The exposed edge of a beta sheet poses a double problem for a binder: its backbone amides and carbonyls need hydrogen-bond partners, while the aromatic and charged side chains beside it need a surface that suits both. Here the edge belongs to a phosphoglycerate mutase from Flavobacteriaceae, and the binder is a 68-residue miniprotein. All structures and effects on binding below are a computer model's informed guesses, not measurements.

Target sequence: MRYLLLVLSIICFSCGNDTKQATVSEETTTTTYYLIRHAEKDRNTTDNPELTEQGKKRAAHWADHFKNIDLDAVYSTNYKRTLATAAPTAQKKGLTVQQYDPTKLYDENFQKATFGKNVLIVGHSNTTPTFVNTILGDHRYGDIPDTENGMLYTVWVHDNGTKAVREEKIPVN

Starting binder: QVRRGRLTLILTERKRTPETVEYELRIIPPDDPDPVRDLVIIGPRSASRAELQAFAEAILRQEEGNWR

This is the structural model for those sequences.
């Protein structure tokens, strides 16, 4: 196992070095995806259930979670529970909720539309981890447990093909 | 939130396949050794150490911006 320690240091030079702006580095671009499952659903409805009161509280809590995180777009599947989960965050950010087809995860059009952006994606216990795995190109995550509604996956995609992922549970207060 | 001091980044190689290399990145705040924010970095087999370090630093800058 090899460790790489990065220590950031600032060294100030007092010289009046007038660095020419003609030196242009190739800009790199990071796309950031935040992926969540819909909040708590009404389990007494078999077709397209709405959020419970606890689910509405969680949806509002997601909006609070993202309040200081820049978002450029919000995507959801076309279900009452996913749309209602996405809505408070989208409203707070002044964004419309865009729909995606859960049978066409991370397709070329989606990639082009989201390039270089910070994007929230709301899905389901199976769809959300599948979306993450599709972005990564790796079967890393299984289905979210039926009782878990607070999982957050964050995926960073570098334009050179390098990726990073974090899985964390976000508590509701 | 107010941040103090510098973050420590520890990048550890975890897995290497013919197609990819996988690292664990730990981000350790100087004022709070817990919680550690761990993430996985997955690059093509050809990814250089410098590219992985640059990506780790870009993630750190974004996360620090989100905390301010």
């Amino acid at each position: 196992m090899r460790y790489l320690l990065l220590v950031l240091s600032i060294i100030c030079f007092s010289c009046g070095n007038d660095t020419k702006q003609a030196t242009v580095s190739e800009e790199t671009t990071t796309t950031t995806y935040y992926l969540i499952r819909h909040a708590e659903k009404d389990r007494n409805t078999t077709d397209n259930p709405e959020l419970t009161e606890q689910g509405k509280k969680r949806a509002a809590h997601w909006a609070d979670h993202f309040k200081n995180i820049d978002l450029d777009a919000v995507y959801s599947t076309n279900y009452k529970r996913t749309l209602a989960t996405a809505a408070p965050t989208a409203q707070k950010k002044g964004l419309t909720v865009q729909q995606y087809d859960p049978t066409k995860l991370y397709d070329e059009n989606f990639q082009k539309a989201t390039f270089g952006k910070n994007v929230l994606i709301v899905g389901h216990s199976n769809t959300t981890p599948t979306f993450v795995n599709t972005i990564l190109g790796d079967h890393r995550y299984g289905d979210i447990p039926d009782t878990e509604n607070g999982m957050l996956y964050t995926v960073w995609v570098h334009d050179n093909g390098t990726k990073a992922v974090r899985e964390e549970k976000i508590p509701v207060n | 939130q107010v941040r103090r001091g510098r973050l420590t980044l520890i990048l550890t190689e975890r897995k290497r396949t013919p197609e990819t290399v996988e690292y664990e990145l730990r981000i350790i705040p100087p004022d709070d050794p817990d919680p550690v924010r761990d993430l996985v970095i997955i690059g093509p087999r050809s990814a250089s150490r410098a590219e992985l370090q640059a990506f780790a630093e870009a993630i750190l800058r974004q996360e620090e911006g989100n905390w301010r």

At the outset, binder V40 and I42 pair through their backbones with target V165 and K163. Binder L39, F55, I59 and E63 surround target W156, to which Q62 hydrogen-bonds, and binder E22 and E63 form salt bridges with target R140 and R166, respectively. Mutations always refer to the binder, and each design is compared with the baseline, the best design so far.

The first design combines R6Q and L7I, and the predicted effect on binding is neutral. Neither loop position holds a steady contact with the target before or after. A salt bridge appears between binder R37 and target E168, to no evident benefit, and the starting binder remains the baseline.

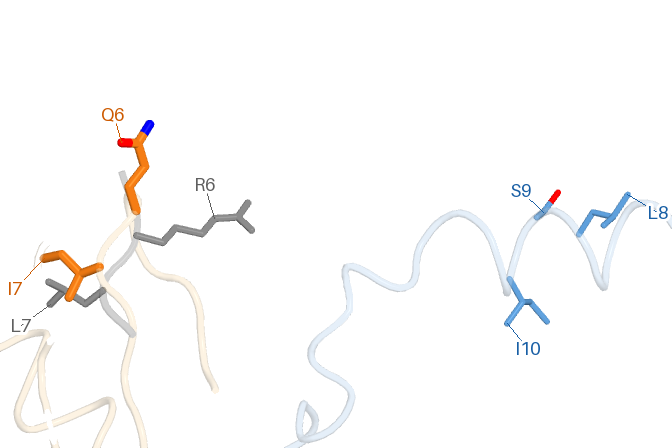
R6Q and L7I near target L8, S9 and I10, with old side chains in gray, new ones in orange and target residues in blue. Dashes in these pictures mark polar contacts in a single prediction; a bond that most other predictions lack is treated as absent in the text.

The R6L, R14A variant is predicted to be no different from the baseline. It removes two positive charges, from a loop and from the first strand, but neither the arginines nor their replacements engage the target.

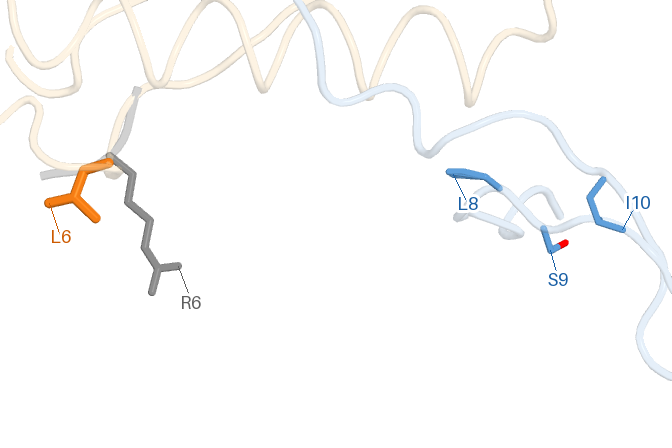
R6L near target L8, S9 and I10.

With E13I and R49K in place, the binder is expected to bind more loosely. Neither position, in the first strand or the helix, makes a steady contact in either form. The binder does shift, however, and its L39 loses contact with target R166, so the cost may be indirect.

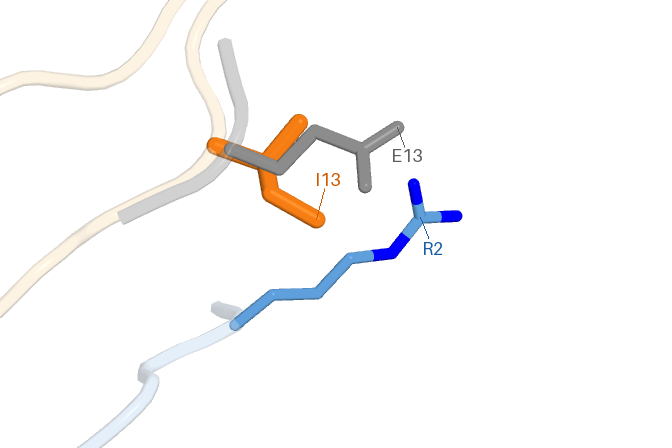
E13I with target R2.

For T12I with N66A, the computed call is unfavorable. Strand position 12 stays off the target, and alanine at helix position 66 rests against target I69 as asparagine does. The contacts leave this loss unexplained.

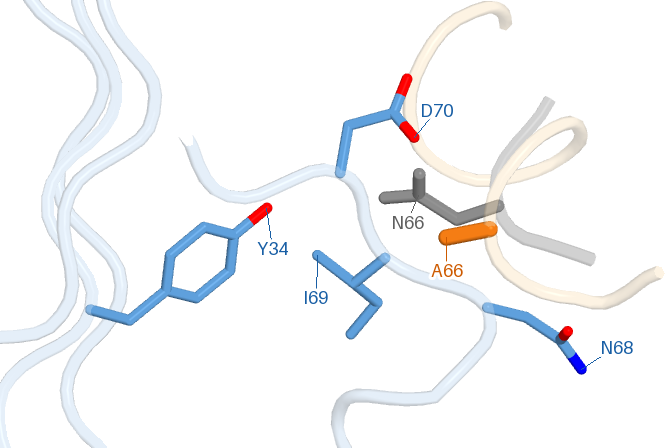
N66A among target Y34, N68, I69 and D70.

The P29L, Q62S variant is modelled as a match for the baseline. Loop position 29 makes no contact either way. In the helix, glutamine hydrogen-bonds to target T32, N118 and W156, whereas the shorter serine only grazes W156 as the binder shifts. These bonds may be worth little overall, since polar groups can also bond to water.

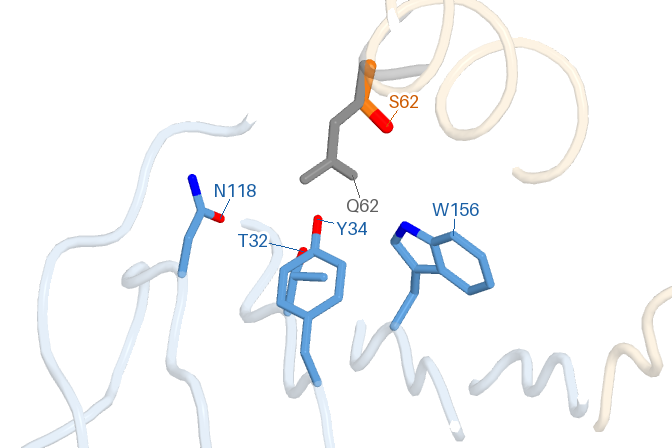
Q62S with target T32, Y34, N118 and W156.

Once R14E and R49E are introduced, predicted binding loosens. Neither arginine has a steady partner, while E14 brushes target M1 and E49 lies against target L4. Carboxylates are poor companions for such nonpolar side chains, and the binder's net charge falls by four; either could contribute.

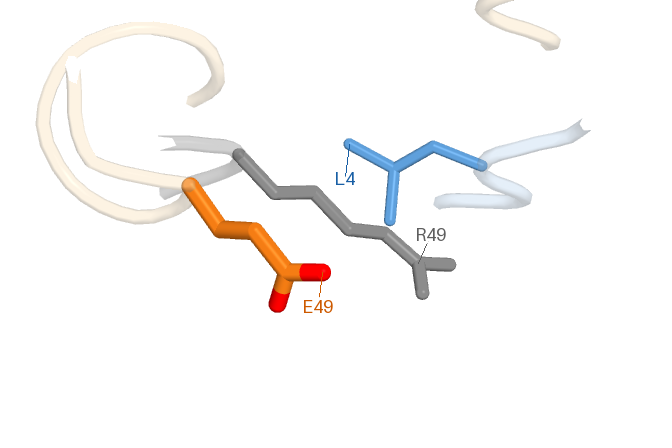
R49E beside target L4.

V2T and R37S are evaluated together, and the prediction is favorable. Loop position 2 remains free of the target. R37, in the third strand, lies just within reach of target R166, and serine withdraws from it as the binder shifts. Relief of repulsion between the arginines is plausible, though neither mutation is tested alone. Both enter the baseline.

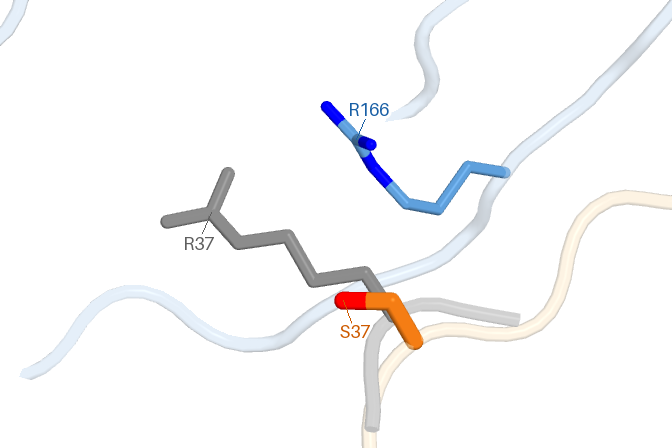
R37S with target R166.

The L9V, G43A, A47V variant is a stronger predicted binder than the baseline. Strand position 9 makes no contact. At position 43, in the pairing strand, alanine's methyl group rests on target T162, which glycine scarcely reaches. In the following loop V47 gains contact with target N160, and in the shifted complex binder P44 meets target G161. These small nonpolar surfaces probably extend the fit along the edge, and all three mutations are kept.

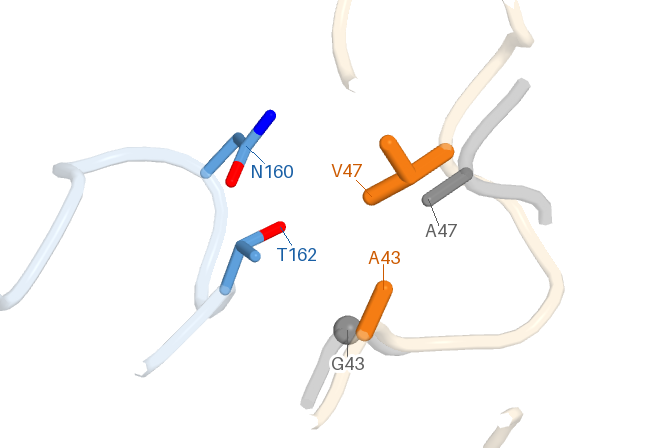
G43A and A47V with target N160 and T162, the old binder superimposed on the new pose.

Given A43Q and R68D, the binder is expected to hold the target more loosely. Glutamine still lies against target T162, but the binder moves, and its terminal residue gives up faint contacts with target R2 and N68. The long polar side chain may fit position 43 poorly, although the charge reversal could equally be responsible.

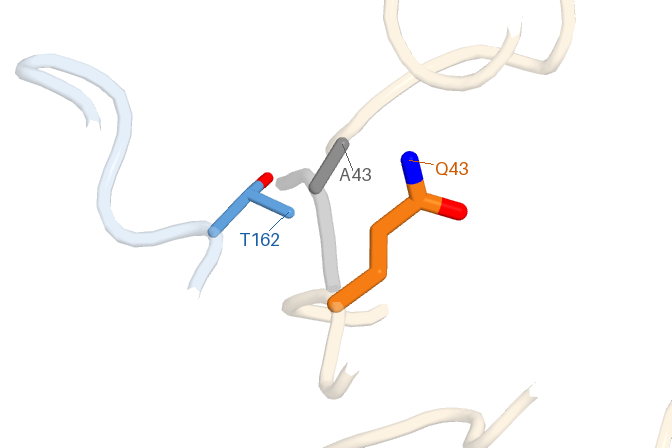
A43Q beside target T162.

For L39Y with I41Y, both in the pairing strand, the computed verdict is unfavorable. Y39 keeps leucine's contact with target W156 and adds packing and a hydrogen bond with target R166, while Y41 settles on target A164, which isoleucine only skims. Yet the binder shifts, and its F55 loses target K163 and A164. The two rings appear to gain their contacts at the expense of existing packing.

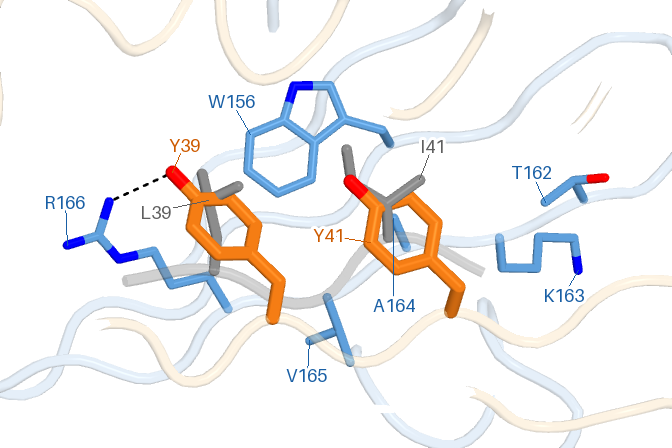
L39Y and I41Y with target W156 and the stretch from T162 to R166.

The Q53W, F55V variant is predicted to bind about as well as the baseline. Helix position 53 stays clear of the target. Phenylalanine spans target W156, H158, T162, K163 and A164, whereas valine, in a shifted complex, retains only H158 and T162. The contacts do not explain why so much packing can be spared.

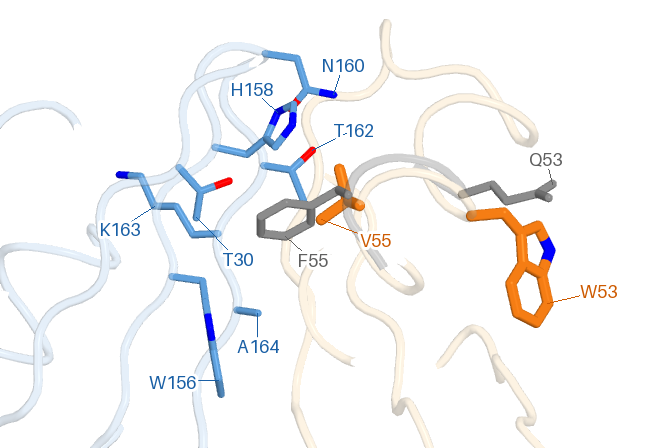
F55V and Q53W with target T30, W156, H158, N160, T162, K163 and A164.

With R6K and R68Q, the binder is modelled to bind as before. The loop arginines lose only glancing contacts, R6 with target S9 and R68 with target R2 and N68. Neither seems to be an anchor.

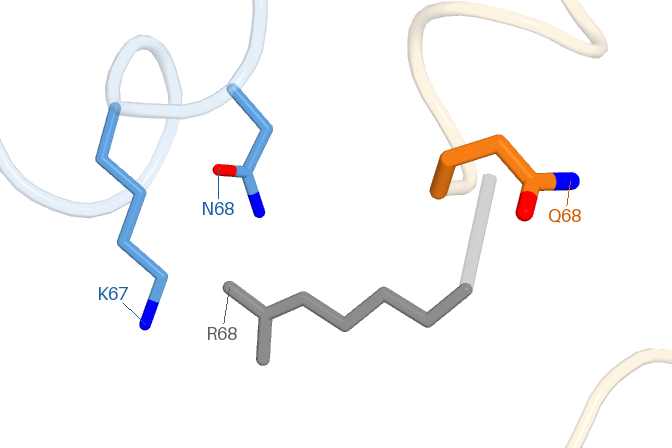
R68Q near target K67 and N68.

The predicted effect of E22L with R49K is neutral. E22, in the second strand, pairs with target R140 but also sits near the like charge of target D138. Leucine removes both interactions and only brushes R140, while a shift brings binder V40 onto R140 and I42 onto D138. These gains and losses may cancel. Position 49 still makes no contact.

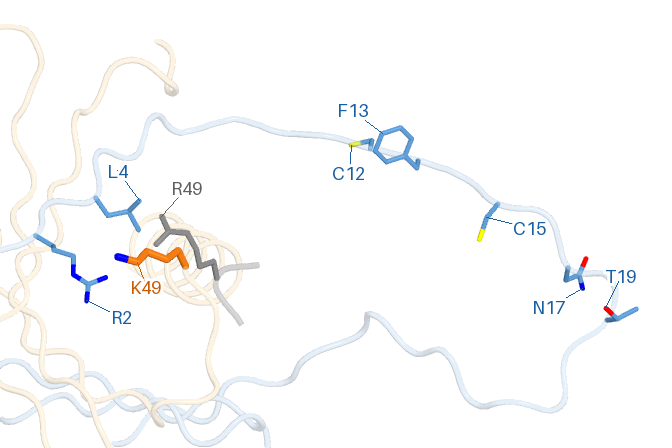
R49K with target R2, L4, C12, F13, C15, N17 and T19.

The E22H, A43S variant is likewise computed to be no different from the baseline. Histidine gives up the salt bridge and only grazes target D138 and R140, while serine hydrogen-bonds to target T162. As the binder shifts, its V40, I41 and I42 meet target R140, A164 and D138, respectively. Position 43 seems to accept a small polar side chain too.

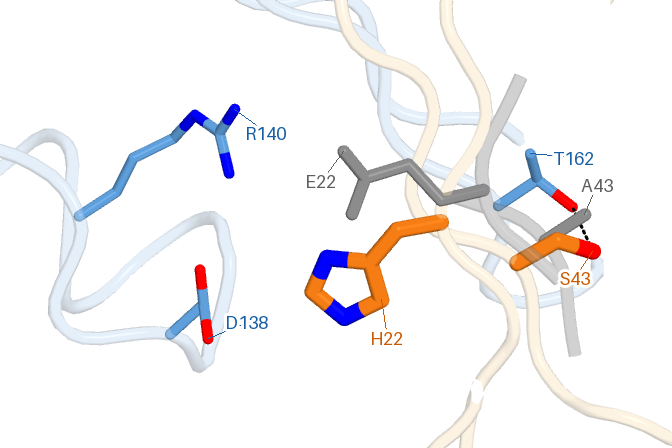
E22H and A43S with target D138, R140 and T162.

After Q1N and E64W, expected binding is about the same. The first residue remains free, and tryptophan finds no partner at a helix position where glutamate brushes target L4. Binder N66 slips off target I69 as the complex shifts. A large ring presumably offers little without a surface to cover.

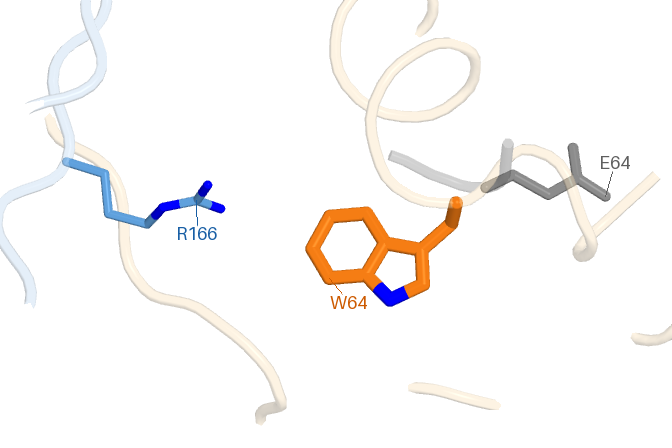
E64W with target R166, the old binder superimposed on the new pose.

For E22N, R49W and A54V together, the prediction is unfavorable. Asparagine loses the salt bridge to target R140, the two helix positions make no steady contact before or after, and the binder shifts. Since other designs lose this bridge without penalty, added bulk on the helix may matter, but the contacts do not settle it.

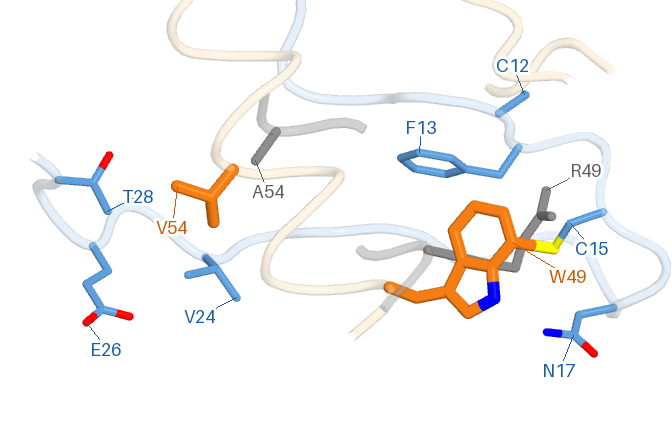
R49W and A54V with target C12, F13, C15, N17, V24, E26 and T28.

The I28Q, W67Y variant is predicted to bind more strongly than the baseline. Strand position 28 stays off the target. At the end of the helix, tryptophan only skims target L4, whereas tyrosine lies against target R2, and aromatic rings are good partners for arginine. The binder also shifts, and its D38 forms a salt bridge with target R166. Either contact could account for the gain, and both mutations join the baseline.

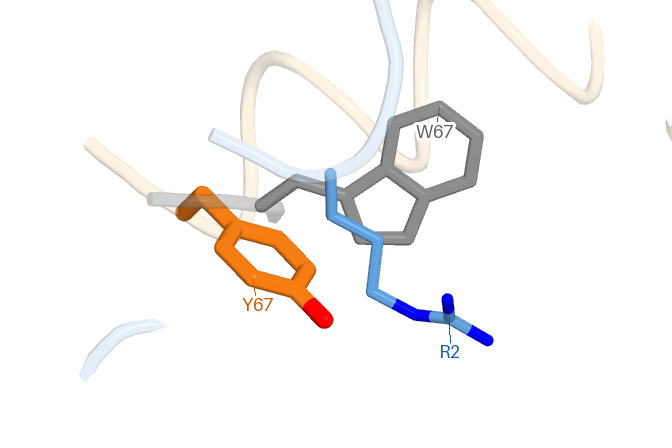
W67Y with target R2, the old binder superimposed on the new pose.

With V40T and S46R, the binder is expected to bind as before. Threonine, beta-branched like valine, preserves the backbone hydrogen bond to target V165 despite a shift. Loop residue R46 reaches the backbone of target N160, where serine makes no contact, but brings no apparent advantage. Neither mutation is kept.

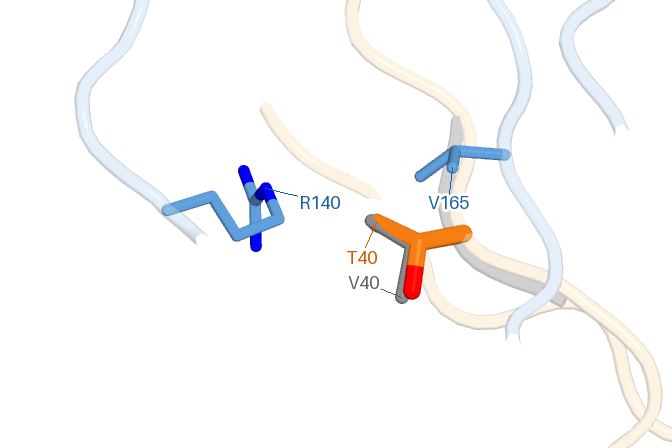
V40T with target R140 and V165, the old binder superimposed on the new pose.

The best design thus carries V2T, L9V, I28Q, R37S, G43A, A47V and W67Y. It is predicted to bind far better than the starting binder, and its interface is modelled with confidence.

Final binder: QTRRGRLTVILTERKRTPETVEYELRIQPPDDPDPVSDLVIIAPRSVSRAELQAFAEAILRQEEGNYR

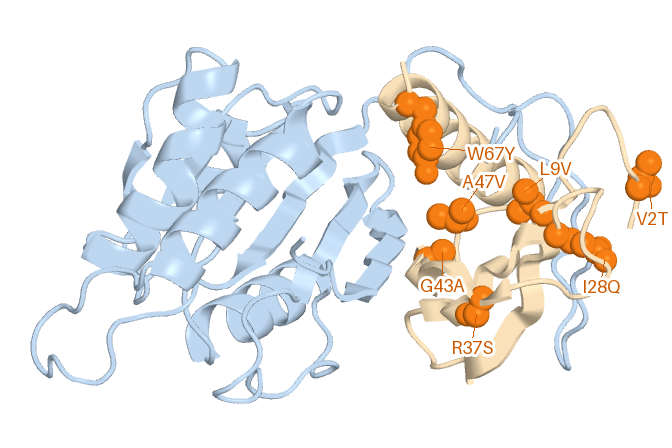
The final complex, with the target in pale blue, the binder in pale orange and side chains that differ from the start as orange spheres.

For this target, the predictions favor a strand that pairs with target K163 and V165 through binder positions 42 and 40, with valine or threonine at 40. They favor a small side chain at binder position 43 against target T162, followed by P44 against target G161. Target W156 is covered by binder L39, F55, I59 and E63, although a variant with valine at 55 holds its own. Around target R166, the best design places the acidic D38 and E63 and drops the arginine at 37, while its Y67 meets target R2.

The side-chain hydrogen bonds of binder Q62 and the salt bridge of binder E22 appear dispensable. The predictions disfavor paired tyrosines at binder positions 39 and 41, glutamates at 14 and 49, and glutamine at 43 combined with aspartate at 68. Because every design carries several mutations, these preferences are firmer for the combinations than for any single residue.